# Editing a nanobody against the sulfurtransferase PspE

A glycine at the start of a helix was the most distinctive residue of this site on the thiosulfate sulfurtransferase PspE. Having no side chain, it left the backbone open to a nanobody's approach, between a loop bearing an arginine and a helical face of mixed polarity. Every structure and outcome here reflects a prediction model's reading of the interface, not a laboratory measurement.

Target sequence: MKHITIDALQDALQTGTEAHIIDVRTPEEFNEGHIKGAKNIPLDTIPASVDSFNDEDEYIIICKRGGRALQAAEYLDNEHLNITVVDQGMDDWKGEITK

Starting nanobody: EVQLVESGGGVVQPGGSLRLSCAASGFTVSDSDMYWYRQAAGIERELIASIFDDGEAFYVDSVKGRFTISRDNSENTMYLQMNSLRAEDTGLYYCTARVREDEDEDYSNYEWYWGQGTLVTVSS

The predicted pose of the binder on its target:
């Protein structure tokens, strides 16, 4: 499983790279602000959501500080999905957010 | 210096219980995300349970309802209570911690620490 920093993610998005961003925070946290285009799949629903992932796509997993994202990413990586985890999270995010 | 020392592993029959301990030094357990991994023979390490810095816990489906992760701040120790043990729970159990090192002006930095593991054998 690959790791990236929050700054590397921001740089990639600024250059127009399309990414499948999965935000595993609670729906309440997500609705307060999230990365544009991110999909909310709360951590406790990740096991039930495995079939919604495409094994041909790369998914970038983010949470508030990286802890929840790691749990989700390890689970999904064990399901043989293409997973990259963000080592930090939305607390360190300096880019655009949306609701 | 950060250290993690697991204990409490042993041999138990199916349906039995064990409590694993992860004694921490060099950081405060309540300030870190902490995790339990297990490694069965011939399989890569598998993350099975987490307790986050806010006290919330997560479990993979294979252990949910049977295992309980917790922390005791006065002992600076994380625990894994394992009930209703099955043969497939046999393996080497590791605790890990994601410890905040220094605050960077740009973002937070974390270091990973691993224990040496404690062996759990479930056999009739």
């Amino acid at each position: 499983m690959k790791h990236i920093t929050i700054d590397a993610l921001q740089d990639a998005l600024q250059t127009g790279t399309e990414a499948h961003i999965i935000d595993v925070r609670t729906p309440e946290e997500f609705n307060e602000g999230h990365i544009k285009g991110a999909k909310n799949i709360p951590l406790d629903t990740i096991p039930a959501s495995v079939d919604s992932f495409n094994d041909e796509d790369e998914y970038i997993i983010i949470c508030k500080r990286g802890g929840r994202a790691l749990q989700a990413a390890e689970y999904l990586d064990n399901e043989h999905l293409n997973i990259t985890v963000v080592d930090q999270g939305m607390d360190d995010w300096k880019g655009e957010i949306t609701k | 210096e950060v250290q993690l020392v697991e204990s409490g592993g042993g041999v138990v029959q199916p349906g039995g219980s064990l409590r694993l301990s992860c004694a921490a030094s060099g950081f405060t357990v309540s300030d870190s995300d902490m995790y339990w991994y297990r490694q069965a023979a011939g399989i890569e390490r598998e993350l099975i349970a987490s307790i986050f810095d806010d006290g919330e816990a997560f479990y993979v489906d294979s252990v949910k309802g049977r295992f309980t992760i917790s922390r005791d701040n006065s002992e600076n120790t994380m625990y894994l209570q394992m009930n209703s043990l099955r043969a497939e729970d046999t393996g080497l159990y590791y605790c890990t911690a994601r410890v905040r090192e220094d605050e960077d002006e740009d973002y937070s930095n974390y270091e990973w620490y691993w224990g040496q593991g404690t062996l759990v054998t479930v056999s009739s």

Numbering runs sequentially along each chain rather than by an antibody scheme. Residues belong to the binder unless marked as the target's.

At the start, Y35 in CDR1 hydrogen-bonded to the backbone of that glycine, target G67. Framework Y37 and L47 met the same helix, while CDR2 supplied S50, F52, D53 and F58. From CDR3, R98 reached two target loops, Y107 lay across a neighboring patch, and W112 covered target L70. Each round edited the parent sequence, the best design up to that point.

## Round 1: R to Q at position 98, D to S at position 106, Y to F at position 107

These CDR3 edits were predicted to impair binding severely. R98 had hydrogen-bonded to the backbone of target R65 and D87, D106 had sat near target D7, and Y107 had rested on a patch including target T5, I6 and Q88. The variant could not be placed reliably. Glutamine may have lacked arginine's reach and charge, although no edit was tested alone.

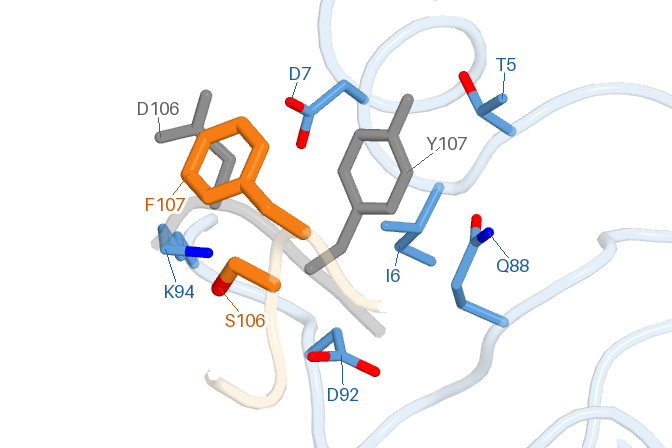
Y to F at position 107 and D to S at position 106 on the parent's pose, with old side chains gray, new ones orange, and target residues including D7 and Q88 blue. The close-ups each come from a single predicted structure, whose polar contacts are dashed; a bond that most other predictions lack is treated as absent in the text.

## Round 2: R to F at position 98, Y to G at position 107, W to L at position 112

Predicted binding was greatly reduced, and no dependable complex emerged. The edits removed the rings of Y107 and W112, the latter from target L70. Phenylalanine at 98 could not donate arginine's hydrogen bonds to the target backbone, which offered one plausible explanation.

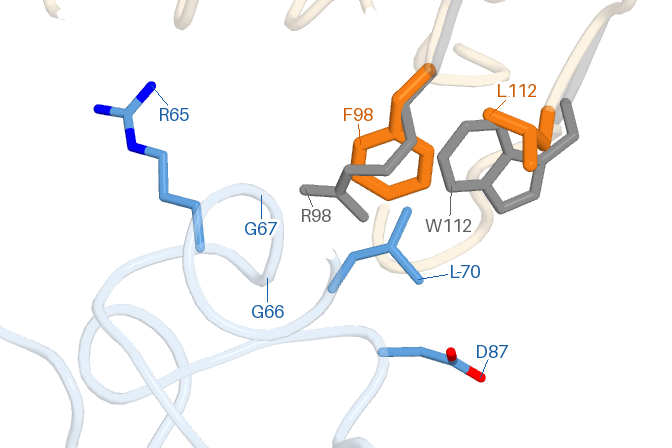
R to F at position 98 and W to L at position 112 on the parent's pose, with target R65, L70 and D87.

## Round 3: F to Y at position 52, Y to S at position 107, Y to W at position 110

Together these sharply reduced predicted binding. F52 had nestled against target L43, G67 and R68, whereas Y110 had only grazed target R65 and D87. An added hydroxyl at 52 might have fitted poorly there, but without a trustworthy structure its effect could not be separated from the CDR3 changes.

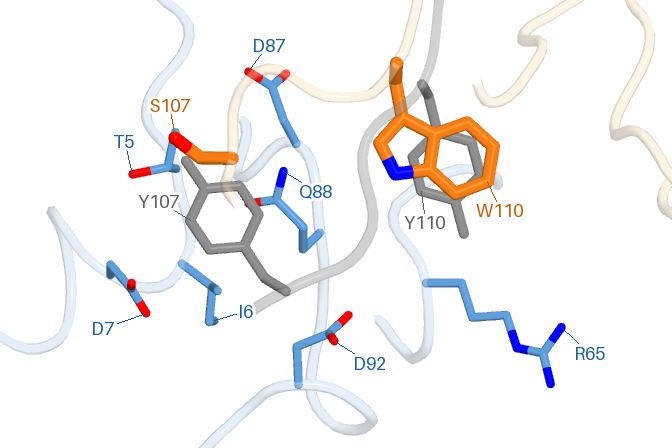
Y to S at position 107 and Y to W at position 110 on the parent's pose, with target T5, D87 and Q88.

## Round 4: E to V at position 101, D to S at position 106, Y to P at position 107

This set was predicted to impair binding badly, leaving the nanobody's placement uncertain. E101 had no lasting partner, while the backbone of D106 had bonded to target K94. Proline may have constrained CDR3 awkwardly, or valine at 101 may have altered the loop indirectly.

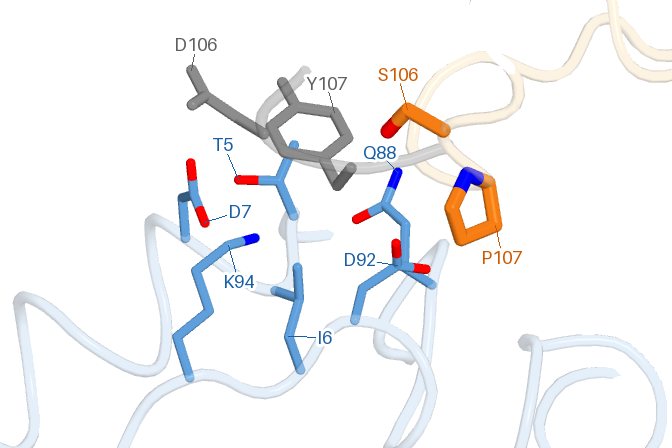
Y to P at position 107 and D to S at position 106 on the parent's pose, with target D7, Q88 and K94.

## Round 5: E to Y at position 105, D to S at position 106, W to L at position 112

Predicted binding was improved, and all three edits entered the parent sequence. Position 105 made no persistent contact before or after. S106 gave up the backbone bond to target K94 but also removed a negative charge beside target D7. L112 still covered target L70, which R98 now touched too.

Relief of charge repulsion was a reasonable explanation, though no single edit earned the credit. In this new parent sequence, Y107 only brushed the target and S108 had no stable contact.

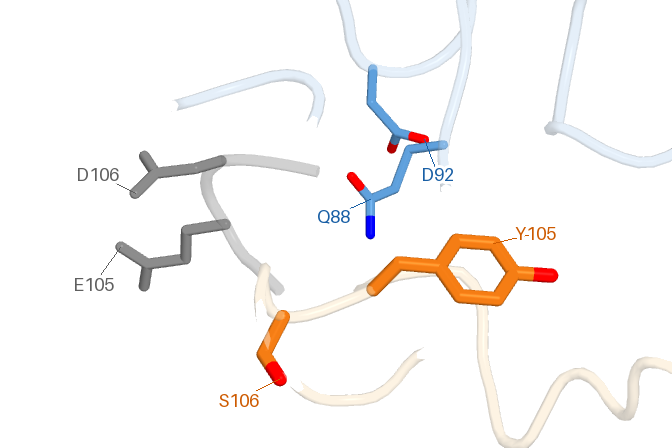
D to S at position 106 and E to Y at position 105, with the old binder overlaid on the new pose near target Q88 and D92.

## Round 6: F to L at position 58, R to K at position 98, S to A at position 108

A large reduction in predicted binding followed. F58 had lain across target L43, P47 and Q71, and R98 had run along target G66, G67 and L70. No reliable arrangement replaced them. Lysine kept the charge but lacked arginine's flat, branched hydrogen-bonding group, and leucine offered less surface than phenylalanine. Either difference may have mattered.

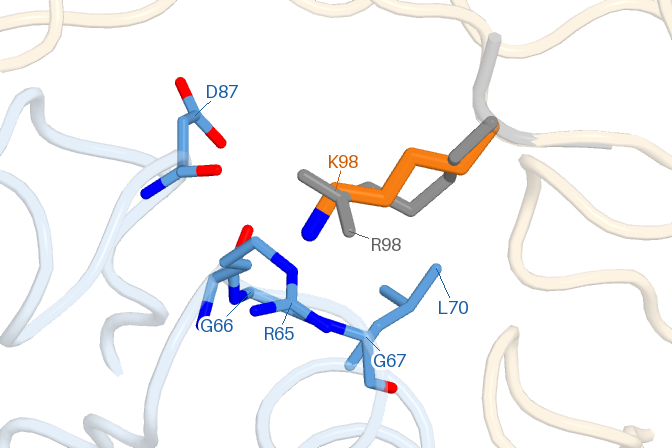
R to K at position 98 on the parent's pose, with target R65, G66, G67, L70 and D87.

## Round 7: E to V at position 101, E to K at position 111

The pair was predicted to impair binding heavily, and the complex became uncertain. Neither CDR3 glutamate had touched the target consistently, so contacts did not explain the loss. A change in loop shape or overall charge was possible.

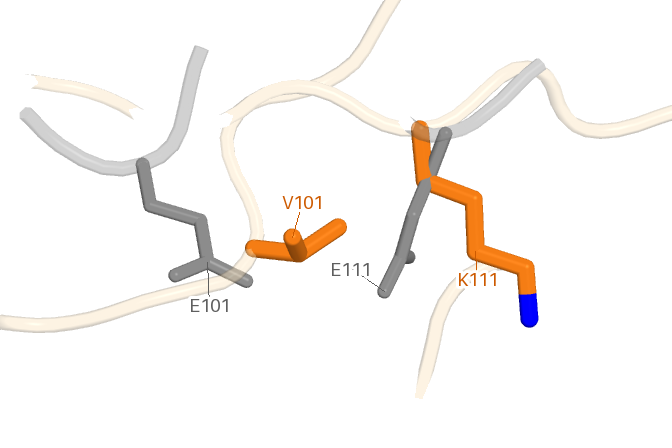
E to V at position 101 and E to K at position 111 on the parent's pose, with no target residue near enough to draw.

## Round 8: D to Y at position 53, R to Y at position 100

Predicted binding fell steeply, with no convincing placement for the variant. Target R65 had formed a salt bridge with D53 while lying near the like charge of R100. The tyrosines removed both attraction and repulsion, and losing the bridge may have outweighed any relief.

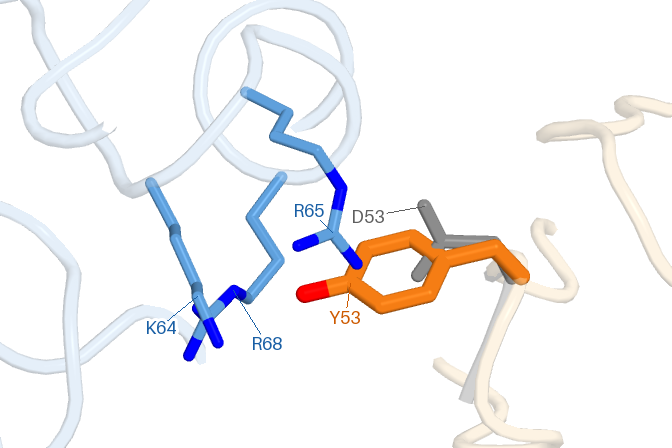
D to Y at position 53 on the parent's pose, with target K64, R65 and R68.

## Round 9: D to S at position 33, F to D at position 52, F to L at position 58

Here predicted binding was greatly reduced. D33 in CDR1 had touched target G67, and the two phenylalanines had shared target L43 and Q71. The new contacts could not be trusted, but a small charged group and a shorter hydrocarbon probably covered this surface less well than two rings.

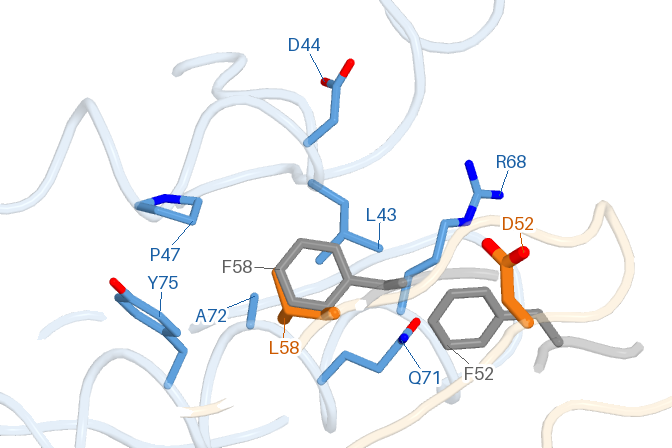
F to L at position 58 and F to D at position 52, with target L43, P47, R68 and Q71.

## Round 10: S to N at position 50, F to H at position 58

These CDR2 edits were predicted to impair binding severely, and the nanobody adopted a different pose. S50 had hydrogen-bonded to target Q71, whereas N50 found no regular partner. H58 lay against target L70, away from the patch F58 had covered. The original fit may have had little room for asparagine, or little tolerance for a more polar ring.

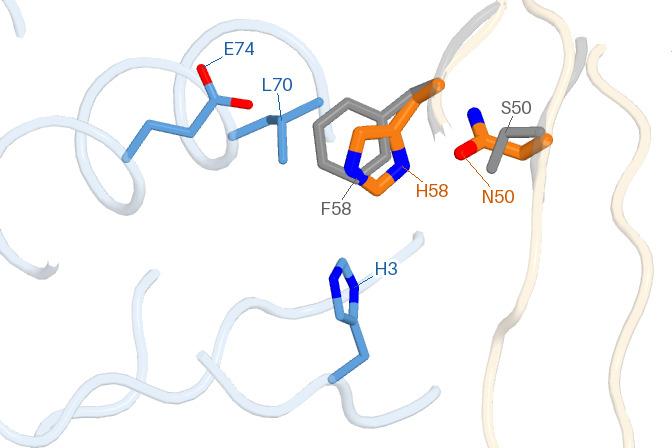
F to H at position 58 and S to N at position 50, with the old binder overlaid on the new pose near target H3, L70 and E74.

## Round 11: F to E at position 52, F to V at position 58, R to S at position 98

Predicted binding dropped far below that of the parent sequence, and no clear pose remained. Both rings over target L43 were gone, and serine was presumably too short to replace R98's bonds to the target backbone. Two parts of the interface were likely weakened at once.

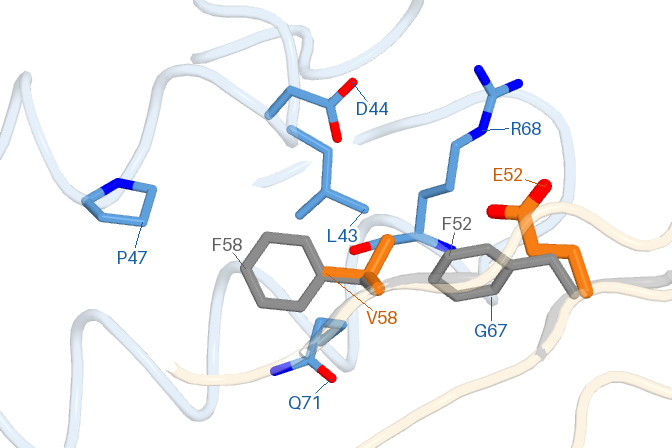
F to E at position 52 and F to V at position 58 on the parent's pose, with target L43, P47 and R68.

## Round 12: S to T at position 50, F to Q at position 52

The result was a large reduction in predicted binding, without a credible complex. S50 and F52 had both met target Q71. Threonine retained a hydroxyl but added a methyl group that might have crowded the bond, while glutamine replaced the flat face over target G67 with a flexible polar chain.

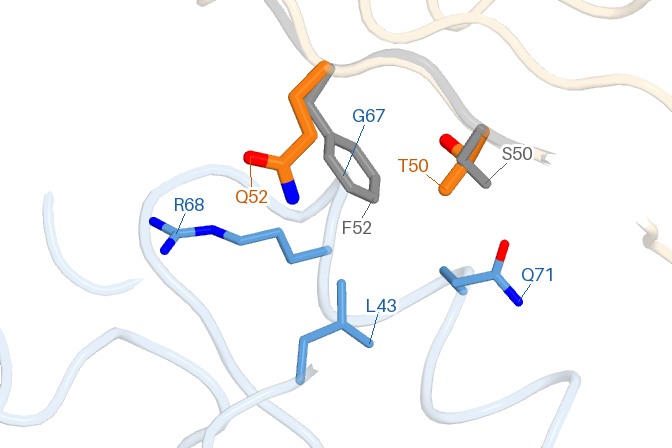
F to Q at position 52 and S to T at position 50 on the parent's pose, with target L43, G67 and Q71.

## Round 13: F to Y at position 58, Y to R at position 107, Y to F at position 110

Predicted binding was much reduced, and the pose shifted. Y58 kept target Q71 but lost target L43 and P47, while R107 held no steady contact. Position 110 traded packing against target H3 and D87 for a backbone bond to target K94, and R98 left target L70. The hydroxyl at 58 may have suited the nonpolar patch poorly, though the loop edits could also have moved the binder.

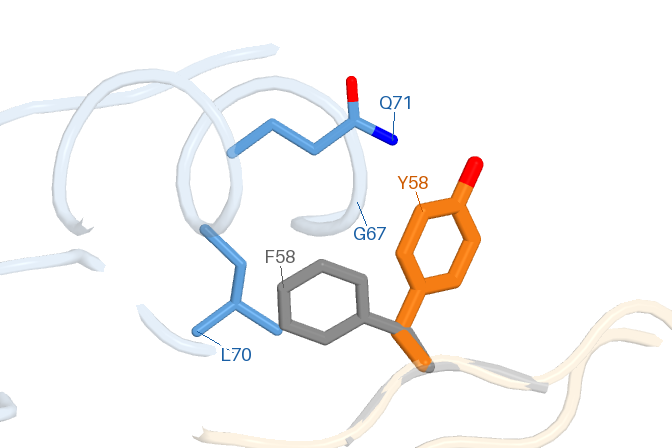
F to Y at position 58, with the old binder overlaid on the new pose near target G67, L70 and Q71.

## Round 14: F to S at position 58, R to K at position 98, S to N at position 108

This combination was predicted to impair binding greatly, and its geometry stayed unresolved. S108 had no firm contact to lose. The likelier causes were removal of the ring over target L43 and P47 and, as in round 6, lysine's imperfect imitation of arginine.

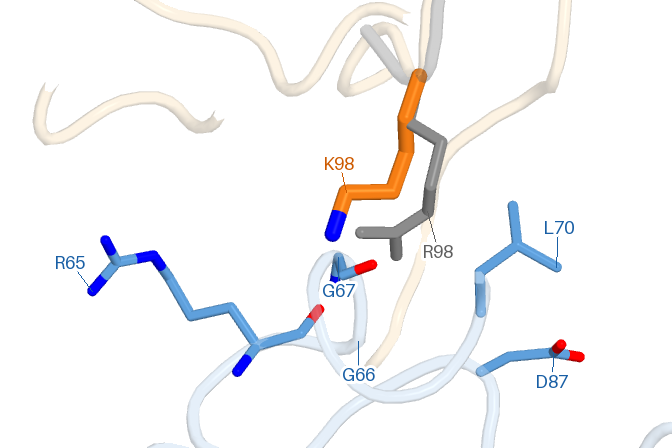
R to K at position 98 on the parent's pose, beside target R65, G66 and D87.

## Round 15: V to I at position 99, Y to G at position 107

These edits were predicted to improve binding greatly, and both were carried forward. Neither valine nor isoleucine at 99 contacted the target consistently, and G107 lost tyrosine's faint touch on target T5 and Q88. R98 also stopped touching target L70.

The contacts therefore did not explain the gain. Isoleucine may have supported CDR3 internally, or glycine may have let it relax. The same glycine had appeared in round 2 alongside other edits, a reminder that a poor combination need not condemn each member.

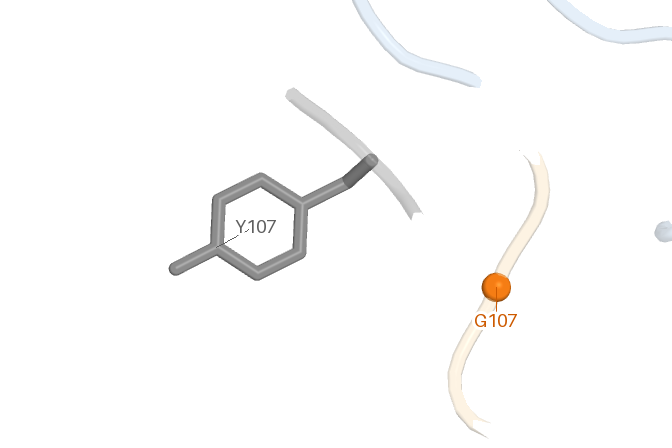
Y to G at position 107, with the old binder overlaid on the new pose and no target residue near enough to draw.

## Round 16: D to E at position 53, R to L at position 98, L to Q at position 112

Predicted binding was sharply reduced, with no secure placement. Glutamate lengthened the acid that had paired with target R65, leucine removed R98's side-chain hydrogen bonds, and glutamine put a polar group where L112 had met target L70. Any of these could have contributed.

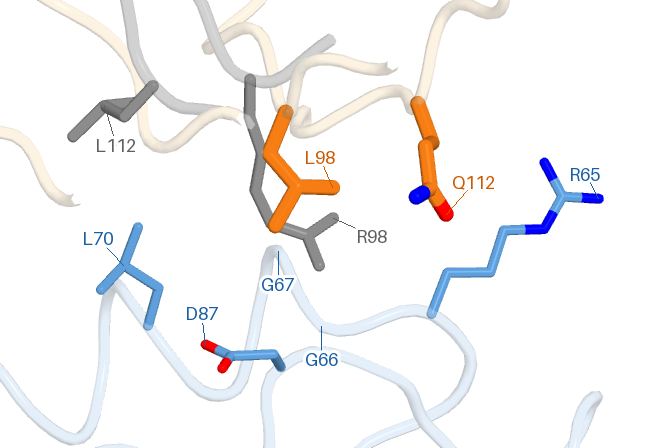
R to L at position 98 and L to Q at position 112, with target R65, L70 and D87.

## Round 17: A to T at position 57, D to N at position 102, N to L at position 109

Predicted binding was essentially unchanged, so the parent sequence was kept. None of the original residues, one in CDR2 and two in CDR3, had a lasting target contact. Afterward only L109 brushed target Q88, suggesting that these positions were peripheral.

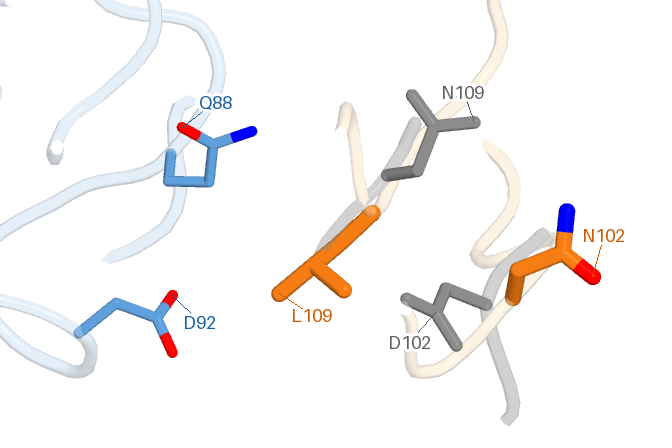
N to L at position 109 and D to N at position 102, with target Q88 and D92.

## Round 18: D to T at position 33, Y to Q at position 35, S to L at position 50

The edits were predicted to impair binding severely, and the nanobody sat differently. T33 lost the contact with target G67. Q35 lacked tyrosine's bond to that glycine's backbone and scarcely reached target L70. L50 could not make serine's bond to target Q71 and merely grazed target G67. The lost contacts had probably helped align the binder on the helix.

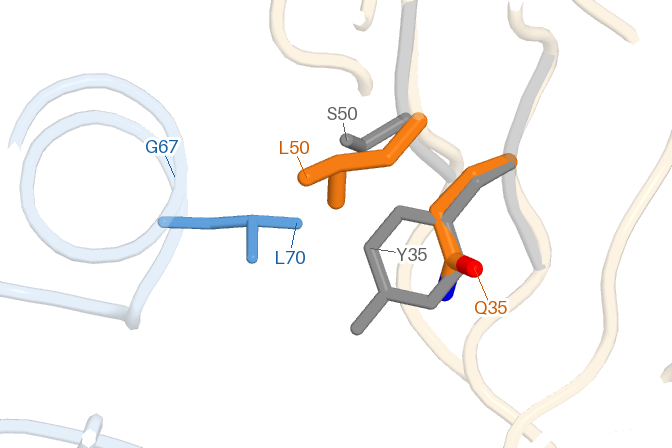
Y to Q at position 35 and S to L at position 50, with the old binder overlaid on the new pose near target G67 and L70.

## The final design

The best design came from round 15, with a confidently modelled interface and greatly improved predicted binding over the start. It carried Y105, S106 and L112 from round 5, together with I99 and G107.

Final sequence: EVQLVESGGGVVQPGGSLRLSCAASGFTVSDSDMYWYRQAAGIERELIASIFDDGEAFYVDSVKGRFTISRDNSENTMYLQMNSLRAEDTGLYYCTARIREDEDYSGSNYELYWGQGTLVTVSS

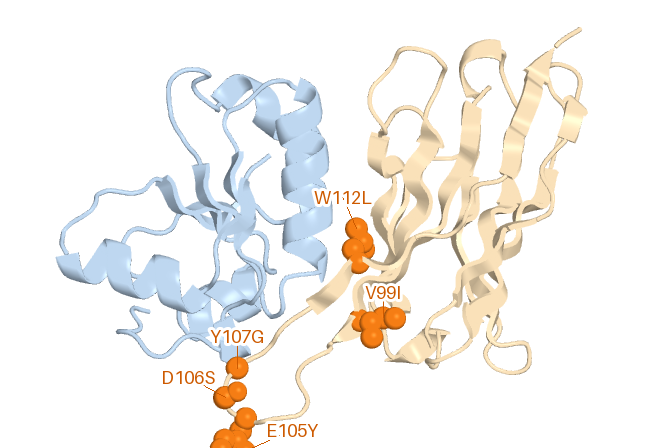
The whole final complex, with the target pale blue, the binder pale orange and side chains that differ from the start as orange spheres.

## What this target wants from a binder

The predictions favored aromatic cover around target G67 and its helix. Y35 supplied a ring and a hydrogen bond to the backbone, F52 spanned target L43, G67 and R68, and F58 covered target L43 and P47. A small hydroxyl side chain at 50 suited target Q71, and either leucine or tryptophan at 112 could cover target L70. The framework joined in, with Y37 bonding to target E74, L47 against target Q71 and E74, and V60 against target Y75, though these were never varied.

At the target's loops, the predictions favored aspartate at 53 for target R65 and arginine at 98 for the backbone of target R65 and D87. In the final design, S108 also bonded to target Q88 and D92.

Every variant that altered position 33, 35, 50, 52, 53, 58 or 98 had far weaker predicted binding, even with conservative replacements, although none isolated a single edit. The predictions thus favored preserving that core and avoiding smaller or more polar replacements for its rings, extra bulk at 50, and loss of the arginine or the salt bridge. Gains came from combined CDR3 edits that left the core residues in place, including removal of an acid beside target D7.